Substitutions in a nanobody designed against the toxin RelE

The target is the addiction module toxin RelE, from Bacteria candidate phyla.

Target sequence: MMEFLYHDGIKNEIAATERRFRNIQQAISAFERLCEVQFNPMLPKQVIAPAKLHRVTQNDIWTMWKVELVVSNSGLRPNQYPRVWFAVKGSVLVFLCFSTHMDNYNTKECTDVALSRVTDFF

Starting nanobody, numbered sequentially along the chain: QVQLQESGGGLVQAGGSLRLSCTTSGFTSSSYGLSWFRQAPGEEREFVGRIYTVVDNARYADSVKGRFTISRDNAKNTFYLQMNSLKTEDTAVYYCAAETLRTVYYYWGQGTQVTVSS

This is the structural model for those sequences.
């Protein structure tokens, strides 16, 4: 069974997005269910669309990923779906950064932020 | 409702040791973070360290690194702060605080006084 943790920074970023858009938490919960299958340390199976999931970096301890989070019925258009950074070590998955069209996604900055935040866990 | 209770505070001489405990209850998830904070009179609350229930390594503020150790006993829902080589600057009210999974809200204990005399 996967264990999910959230850095305080991503909690703030999610909360800011929820002030404007619906179903963000439901999308995160659905994504956790996909992660239970995709990153299962015993029997992993690809269930997240490869075009939406990218490996950011890895080391001997953990692998960091970025995903486009599909948020149906949210008030977001498909080209506005958020990007989420997370890292996986064994059965532990930590959510690190959440970026939206409102902050122009800031892909390089969020990668640097996620790299800083991951050290709070691993 | 989530509840936290600190215990183990007291008076100790500089160079001495003290172990604080934090007992938790009312969480609906087995995966959460437990943090220690401290506050001296007239100062802002300062982060001391944090451990997660599902990760073995703890993280510490630079000011206490090497002197303080956080541990947990998941069976007892209890977390510990072992404080060694205490300095007068460590005098403060120590708080344990826990966070929910996806929110920024912390649940706080009532605090326990630690006084380090020279």
């Amino acid at each position: 069974m996967m264990e999910f943790l959230y850095h305080d920074g991503i909690k703030n970023e999610i909360a800011a997005t929820e002030r404007r858009f619906r179903n963000i938490q439901q999308a995160i919960s659905a994504f956790e269910r996909l992660c239970e299958v995709q990153f299962n340390p015993m029997l992993p199976k690809q269930v997240i669309a490869p075009a939406k999931l990218h490996r950011v970096t890895q080391n001997d301890i953990w692998t960091m990923w970025k995903v486009e989070l599909v948020v149906s019925n949210s008030g977001l258009r498909p080209n506005q779906y958020p990007r989420v950074w997370f890292a996986v070590k064994g059965s532990v998955l930590v959510f690190l950064c959440f970026s939206t069209h409102m902050d122009n996604y800031n892909t390089k900055e969020c990668t640097d932020v996620a790299l800083s935040r991951v050290t709070d866990f691993f | 409702q989530v509840q936290l209770q600190e215990s183990g505070g007291g008076l100790v001489q500089a160079g001495g040791s003290l172990r604080l405990s934090c007992t938790t209850s009312g969480f609906t998830s087995s995966s959460y973070g437990l943090s220690w904070f401290r506050q001296a009179p007239g100062e802002e609350r300062e982060f001391v360290g944090r451990i997660y229930t599902v990760v073995d390594n703890a993280r510490y503020a630079d000011s206490v690194k090497g002197r303080f150790t956080i541990s947990r006993d998941n069976a007892k829902n209890t977390f510990y702060l072992q404080m060694n080589s205490l300095k007068t600057e460590d005098t403060a009210v120590y708080y344990c605080a826990a966070e929910t999974l996806r929110t920024v809200y912390y649940y706080w204990g009532q605090g326990t006084q630690v006084t380090v005399s020279s």

Every structure and every effect on binding described here is a computational prediction, not a measurement.

Is the nanobody variant Thr100Asp + Tyr106Asn affinity-enhancing, affinity-reducing or neutral toward the target?

Prediction: Neutral. In the binder's CDR3 loop, the backbone of Thr100 hydrogen-bonds to target Lys11, and Tyr106 hydrogen-bonds to target Asp8. Neither replacement keeps a stable contact, and the binder shifts. Its Arg59 and Arg102 lose hydrogen bonds to the target's Thr119 backbone and Tyr6, respectively. Meanwhile, binder Asn57 picks up that backbone and joins Val55 against target Phe121. The gains may offset the losses, and the starting design stays.

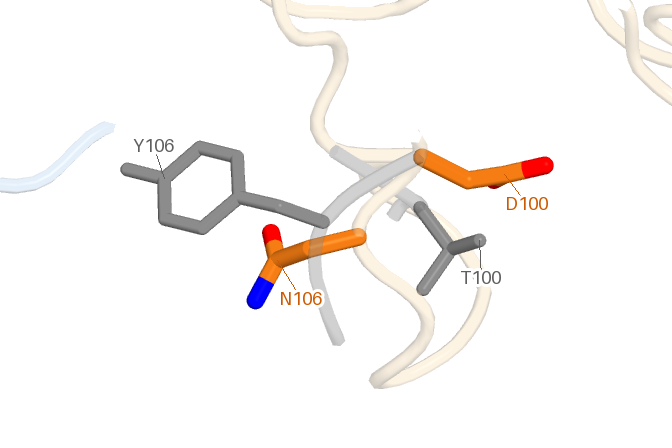
Thr100Asp + Tyr106Asn, with the old binder laid onto the new pose, old side chains in gray and new ones in orange; target residues, blue elsewhere, are too distant to be drawn. In every panel, a dashed line is a polar contact in that particular model; a bond that most other predictions lack is treated as absent in the text.

Put plainly, does Arg102His + Val104Trp help or harm binding?

Prediction: It harms, badly. Binder Arg102 lies against target Tyr6 and the helix carrying Gln25, Ile28 and Ser29, making hydrogen bonds there and a salt bridge to Glu32. Binder Val104 rests on target Lys11 and Asn12. The variant cannot be placed reliably on the target. Histidine is shorter than arginine and mostly uncharged, and tryptophan is much bulkier than valine, so either could be responsible.

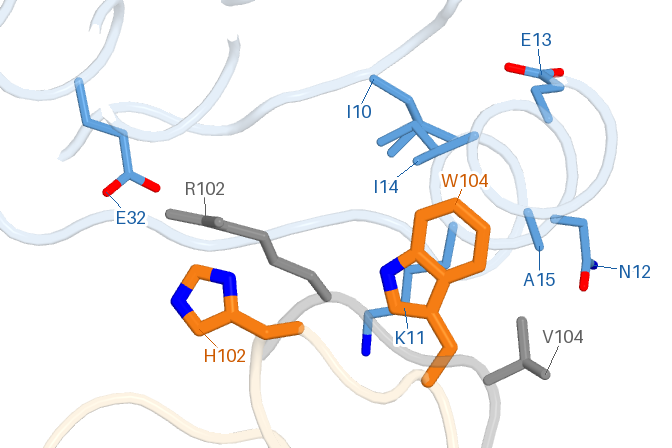
Arg102His + Val104Trp laid onto the earlier design's pose, with target residues including Lys11, Asn12 and Glu32.

May I ask whether Tyr52Asp + Glu99Asp is bad news for binding?

Prediction: Yes, very bad news. Tyr52, in the binder's CDR2, covers the hydrophobic target residues Leu5 and Phe121, while Glu99 in CDR3 forms a salt bridge with target Lys11. No dependable pose emerges for the variant. Putting a charge where a ring meets a greasy surface is probably costly, though the shorter acid at position 99 may contribute too.

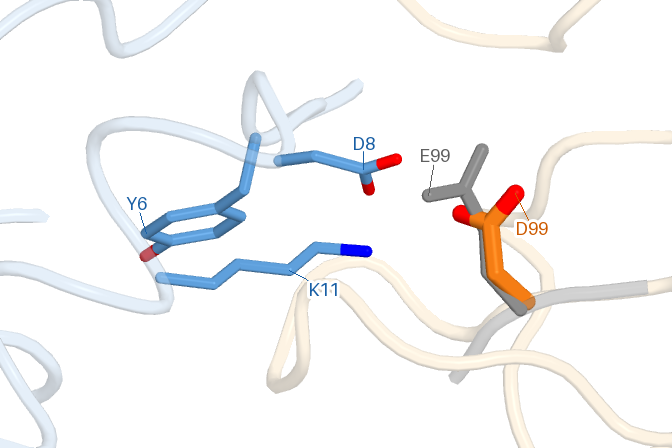
Glu99Asp laid onto the earlier design's pose, beside target Tyr6, Asp8 and Lys11.

Does Val104Thr enhance affinity, reduce it or leave it alone?

Prediction: It leaves affinity about the same. Threonine has valine's branched shape, with a hydroxyl replacing a methyl. It still rests on target Lys11, though no longer on Asn12. Elsewhere, binder Arg59 gains a salt bridge with target Asp120, and binder Tyr106 loses its hydrogen bond to target Asp8. A small polar residue seems tolerable here, but the substitution is not kept.

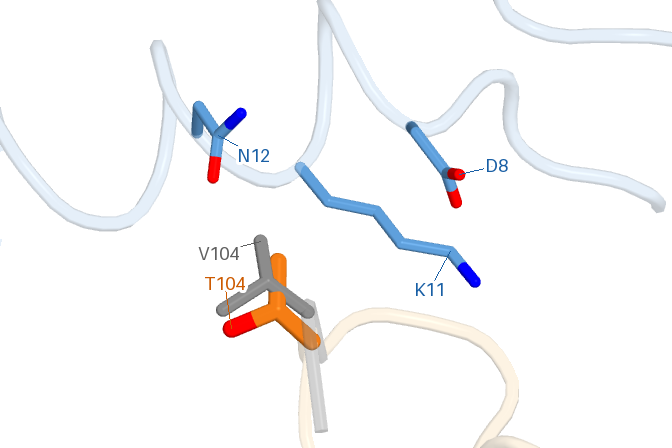
Val104Thr beside target Asp8, Lys11 and Asn12.

Does Glu99Tyr help the binder or harm it?

Prediction: It harms binding greatly. Binder Glu99 sits near the like charge of target Asp8, so removing it might look attractive. But it also pairs with target Lys11, and with tyrosine in its place the binding pose becomes uncertain. The salt bridge may be worth more than the repulsion costs, or the ring may simply not fit.

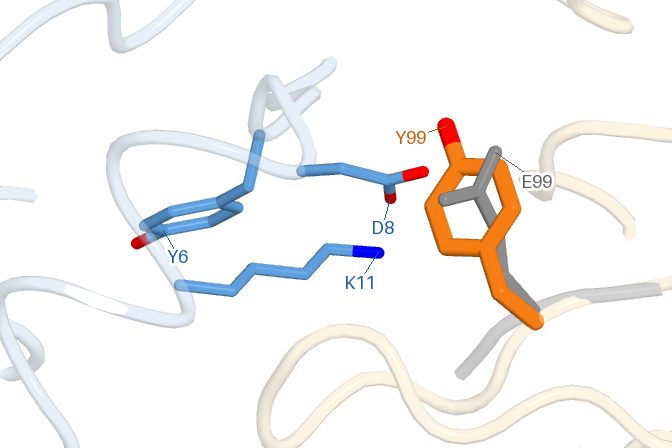
Glu99Tyr laid onto the earlier design's pose, with target Tyr6, Asp8 and Lys11.

Would Val55Ile + Leu101Gly be bad news for binding?

Prediction: No, it's very good news. Val55 in the binder's CDR2 only grazes target Leu5, Val92 and Phe121, whereas isoleucine, one carbon larger, settles against them. In CDR3, position 101 just brushes target Tyr6 and Lys11 as either leucine or glycine. Better filling of the hydrophobic patch is the visible explanation, but glycine may also let the loop relax, and neither change is tested alone. This becomes the best design so far, and both substitutions carry forward.

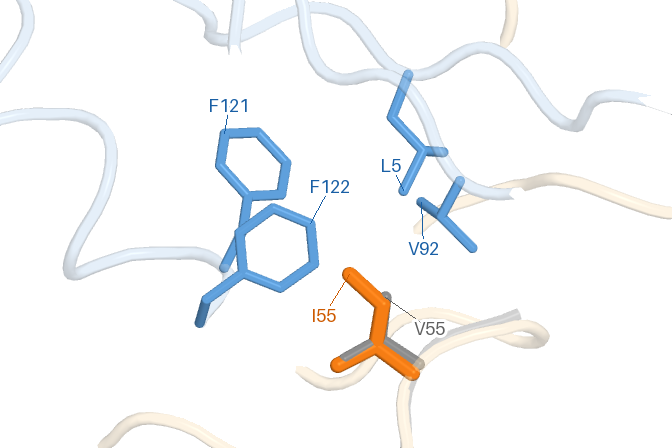
Val55Ile with target Leu5, Val92, Phe121 and Phe122.

On this new background, is Thr103Gln + Val104Trp affinity-enhancing, affinity-reducing or neutral?

Prediction: Strongly affinity-reducing. Binder Thr103 lightly touches target Lys11, and glutamine finds no lasting partner. Trp104 keeps valine's contact with target Lys11, leaves Asn12 and reaches Tyr6, Ile14 and Gln25. Elsewhere, binder Tyr106 loses its hydrogen bond to target Asp8, and binder Ser31 merely rests on target Glu3 instead of hydrogen-bonding to it. The large ring may win its contacts by disturbing the rest of the interface, although the glutamine could share the blame.

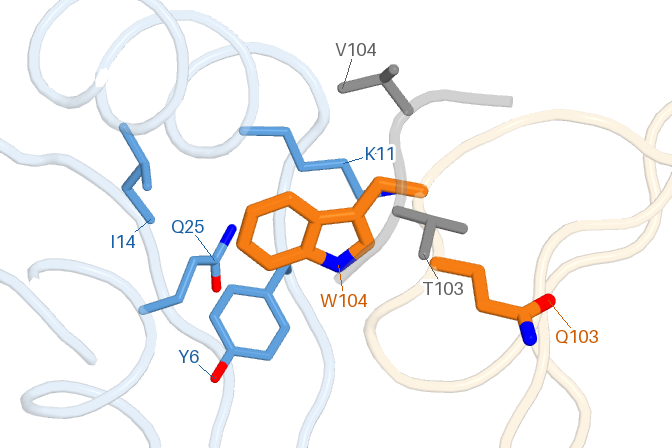
Thr103Gln + Val104Trp, with the old binder laid onto the new pose, near target Tyr6, Lys11, Ile14 and Gln25.

In plain terms, does Glu99Asp + Tyr106Asp help or harm?

Prediction: It harms binding severely. Binder Asp99 behaves much like the glutamate, pairing with target Lys11 while sitting near Asp8. Binder Tyr106 both leans on and hydrogen-bonds to that Asp8, and aspartate does neither. Losing the ring while adding negative charge near an acidic target residue is a plausible cause, but the shortening at position 99 cannot be ruled out.

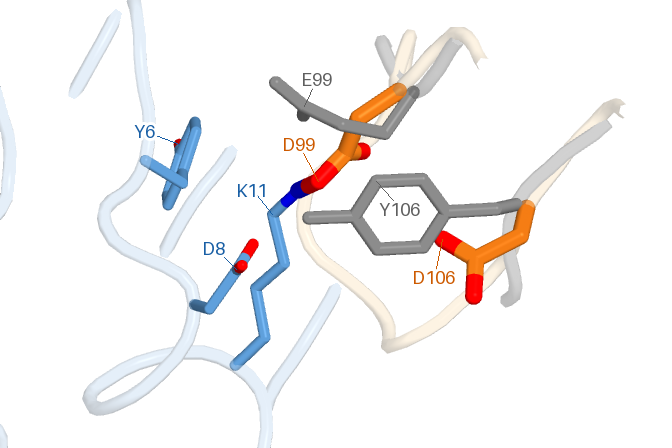
Glu99Asp + Tyr106Asp with target Tyr6, Asp8 and Lys11.

If you don't mind my asking, is Val54Lys + Arg102Lys bad news for binding?

Prediction: Yes, and by a wide margin. Binder Val54 sits against target Glu3, Leu5 and Val92, and lysine keeps only Glu3, giving up the hydrophobic partners. At binder position 102, lysine preserves the packing on target Tyr6, Gln25 and Ile28 and the hydrogen bond to Ser29, but loses the one to Gln25. Lysine has arginine's charge without its broad array of hydrogen-bond donors, so both substitutions may cost something.

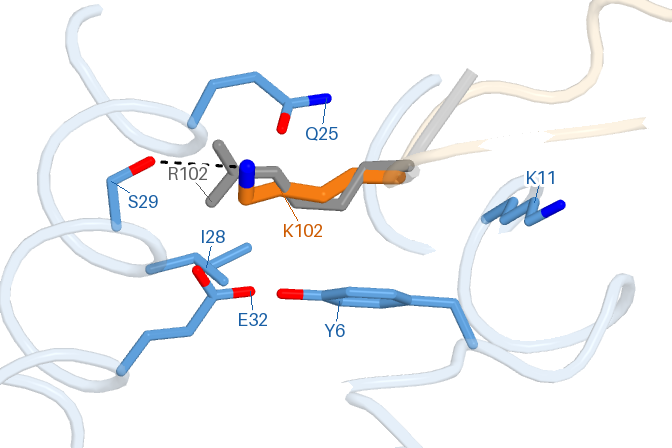
Arg102Lys among target Tyr6, Lys11, Gln25, Ile28, Ser29 and Glu32.

How should Tyr52Phe + Val104Trp be classed: affinity-enhancing, affinity-reducing or neutral?

Prediction: Sharply affinity-reducing. Binder Phe52 covers target Leu5 and Phe121 as tyrosine does. Binder Trp104 touches target Lys11 but not Asn12, and the hydrogen bond from binder Tyr106 to target Asp8 disappears again. Every variant containing Val104Trp fares much worse, which casts suspicion on its bulk, though it always comes with another substitution.

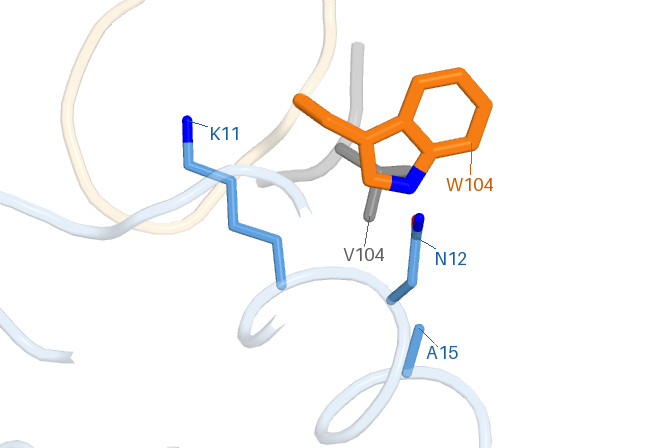
Val104Trp beside target Lys11, Asn12 and Ala15.

Is Ser31Ile a help or a harm to binding?

Prediction: A large harm. Ser31 in the binder's CDR1 hydrogen-bonds to Glu3, on a strand of the target. With isoleucine there, the complex has no trustworthy pose. Isoleucine lacks the hydroxyl and takes up more room, suggesting that this spot suits a small, polar side chain.

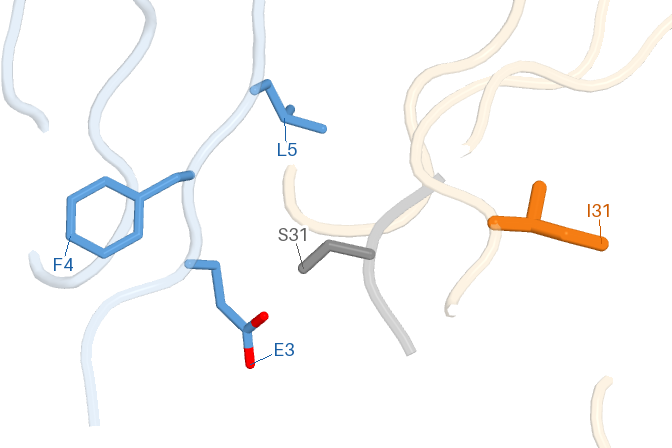
Ser31Ile laid onto the earlier design's pose, with target Glu3, Phe4 and Leu5.

Might Tyr52Leu be bad news for the binder?

Prediction: Yes, very bad news for binding. Binder Tyr52 lies on target Leu5 and Phe121, and the leucine variant cannot be positioned with confidence. Since leucine is also hydrophobic, greasiness alone seems insufficient. The reach and flat face of an aromatic ring probably matter.

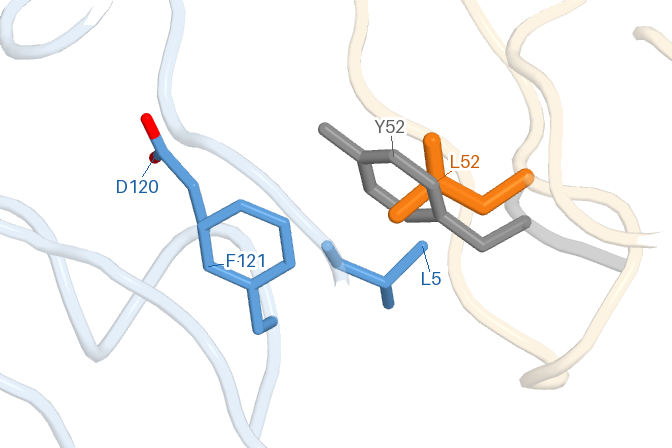
Tyr52Leu with target Leu5, Asp120 and Phe121.

Does Tyr52Phe + Tyr106Met raise affinity, lower it or make no difference?

Prediction: It lowers affinity. Binder Phe52 again stays on target Leu5 and Phe121, while binder Met106 gives up tyrosine's packing and hydrogen bond with target Asp8. The contacts point toward position 106, but the missing hydroxyl at 52 could also matter, especially as an earlier variant loses Tyr106, in a shifted pose, at no net cost.

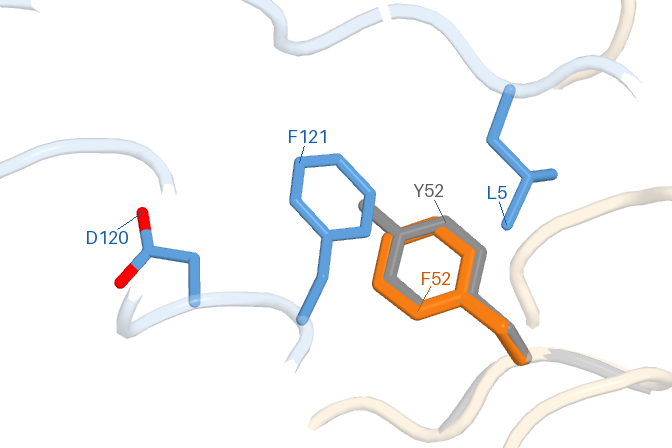
Tyr52Phe with target Leu5, Asp120 and Phe121.

Simply put, does Val54Ala help or harm binding?

Prediction: It harms. Alanine at this CDR2 position still touches target Glu3 but no longer reaches Leu5 or Val92. Lysine loses the same contacts, and here the loss appears without a second substitution. Valine's role is probably to cover these hydrophobic strand residues.

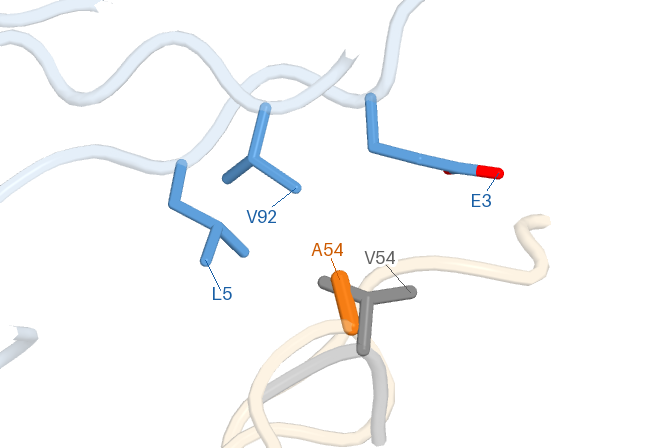
Val54Ala beside target Glu3, Leu5 and Val92.

May I ask if Arg50Lys is bad news for binding?

Prediction: No, it's good news. Arg50 in the binder's CDR2 forms a salt bridge with target Asp8, whereas lysine has no consistent contact with the target. The contacts do not explain the improvement. This variant becomes the best design so far, with Arg50Lys carried forward alongside Val55Ile + Leu101Gly.

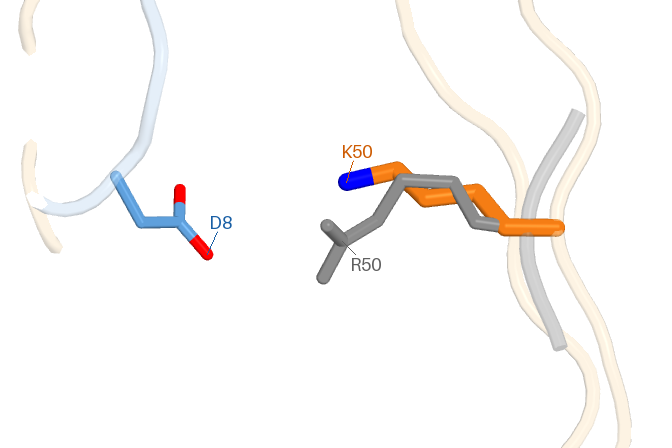
Arg50Lys with target Asp8.

Is adding Arg59Leu affinity-enhancing, affinity-reducing or neutral?

Prediction: Strongly affinity-reducing. Arg59 in the binder's CDR2 hydrogen-bonds to the backbone of target Thr119 and lies against Asp120, near the end of the target chain. Leucine keeps the contact with Asp120, but its side chain cannot make the hydrogen bond. A nonpolar group probably suits this polar, acidic spot poorly.

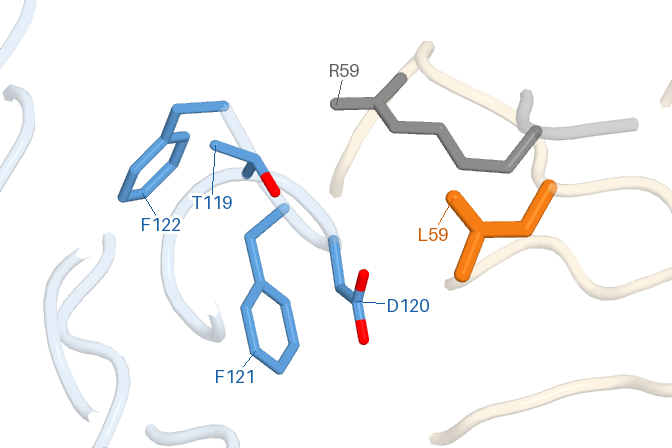
Arg59Leu with target Thr119, Asp120, Phe121 and Phe122.

Does Arg59Ser help binding or harm it?

Prediction: It harms. Serine loses arginine's contacts with both target Thr119 and Asp120, while binder Lys50 gains a salt bridge with target Asp8. That bridge, or the absence of a greasy group beside Asp120, may be why the drop is smaller than with leucine. Arginine stays.

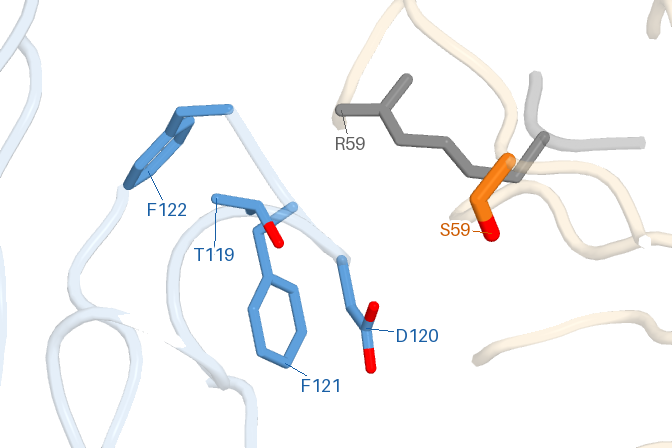
Arg59Ser with target Thr119, Asp120, Phe121 and Phe122.

The best design overall is Arg50Lys + Val55Ile + Leu101Gly. It is predicted to bind far better than the starting nanobody, and its interface is modelled with confidence.

Final sequence: QVQLQESGGGLVQAGGSLRLSCTTSGFTSSSYGLSWFRQAPGEEREFVGKIYTVIDNARYADSVKGRFTISRDNAKNTFYLQMNSLKTEDTAVYYCAAETGRTVYYYWGQGTQVTVSS

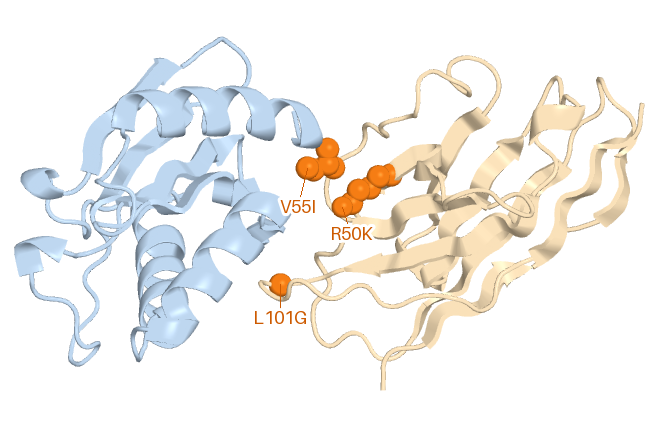
The whole final complex, with the target in pale blue, the binder in pale orange and the side chains that differ from the start as orange spheres.

For this target, the predictions favor a CDR2 that closely covers the hydrophobic patch of target Leu5, Val92, Phe121 and Phe122. That means an aromatic ring at binder position 52, with tyrosine the best supported, and branched hydrophobic side chains such as Val54 and Ile55. The evidence for Ile55 comes only together with Gly101. Lysine is also preferred to arginine at 50, for reasons the contacts leave open.

Around that patch, the predictions favor well-matched polar groups on the binder: a small Ser31 for target Glu3, a long Arg59 for the target's Thr119 backbone, an acidic Glu99 for target Lys11, and Arg102 for target Tyr6 and the helix bearing Gln25 and Ser29. Binder position 104 suits a compact valine or threonine against target Lys11, and binder Tyr106 partners target Asp8, though that hydrogen bond is sometimes lost without a net penalty. The cases for Arg102 and Tyr106 rest on paired substitutions.

The changes predicted to weaken binding on their own are isoleucine at 31, leucine at 52, alanine at 54, leucine or serine at 59, and tyrosine at 99. With less certainty about the individual cause, the predictions also argue against charged residues at 52 and 54, an added acid at 106, and tryptophan at 104, even when it touches more of the target.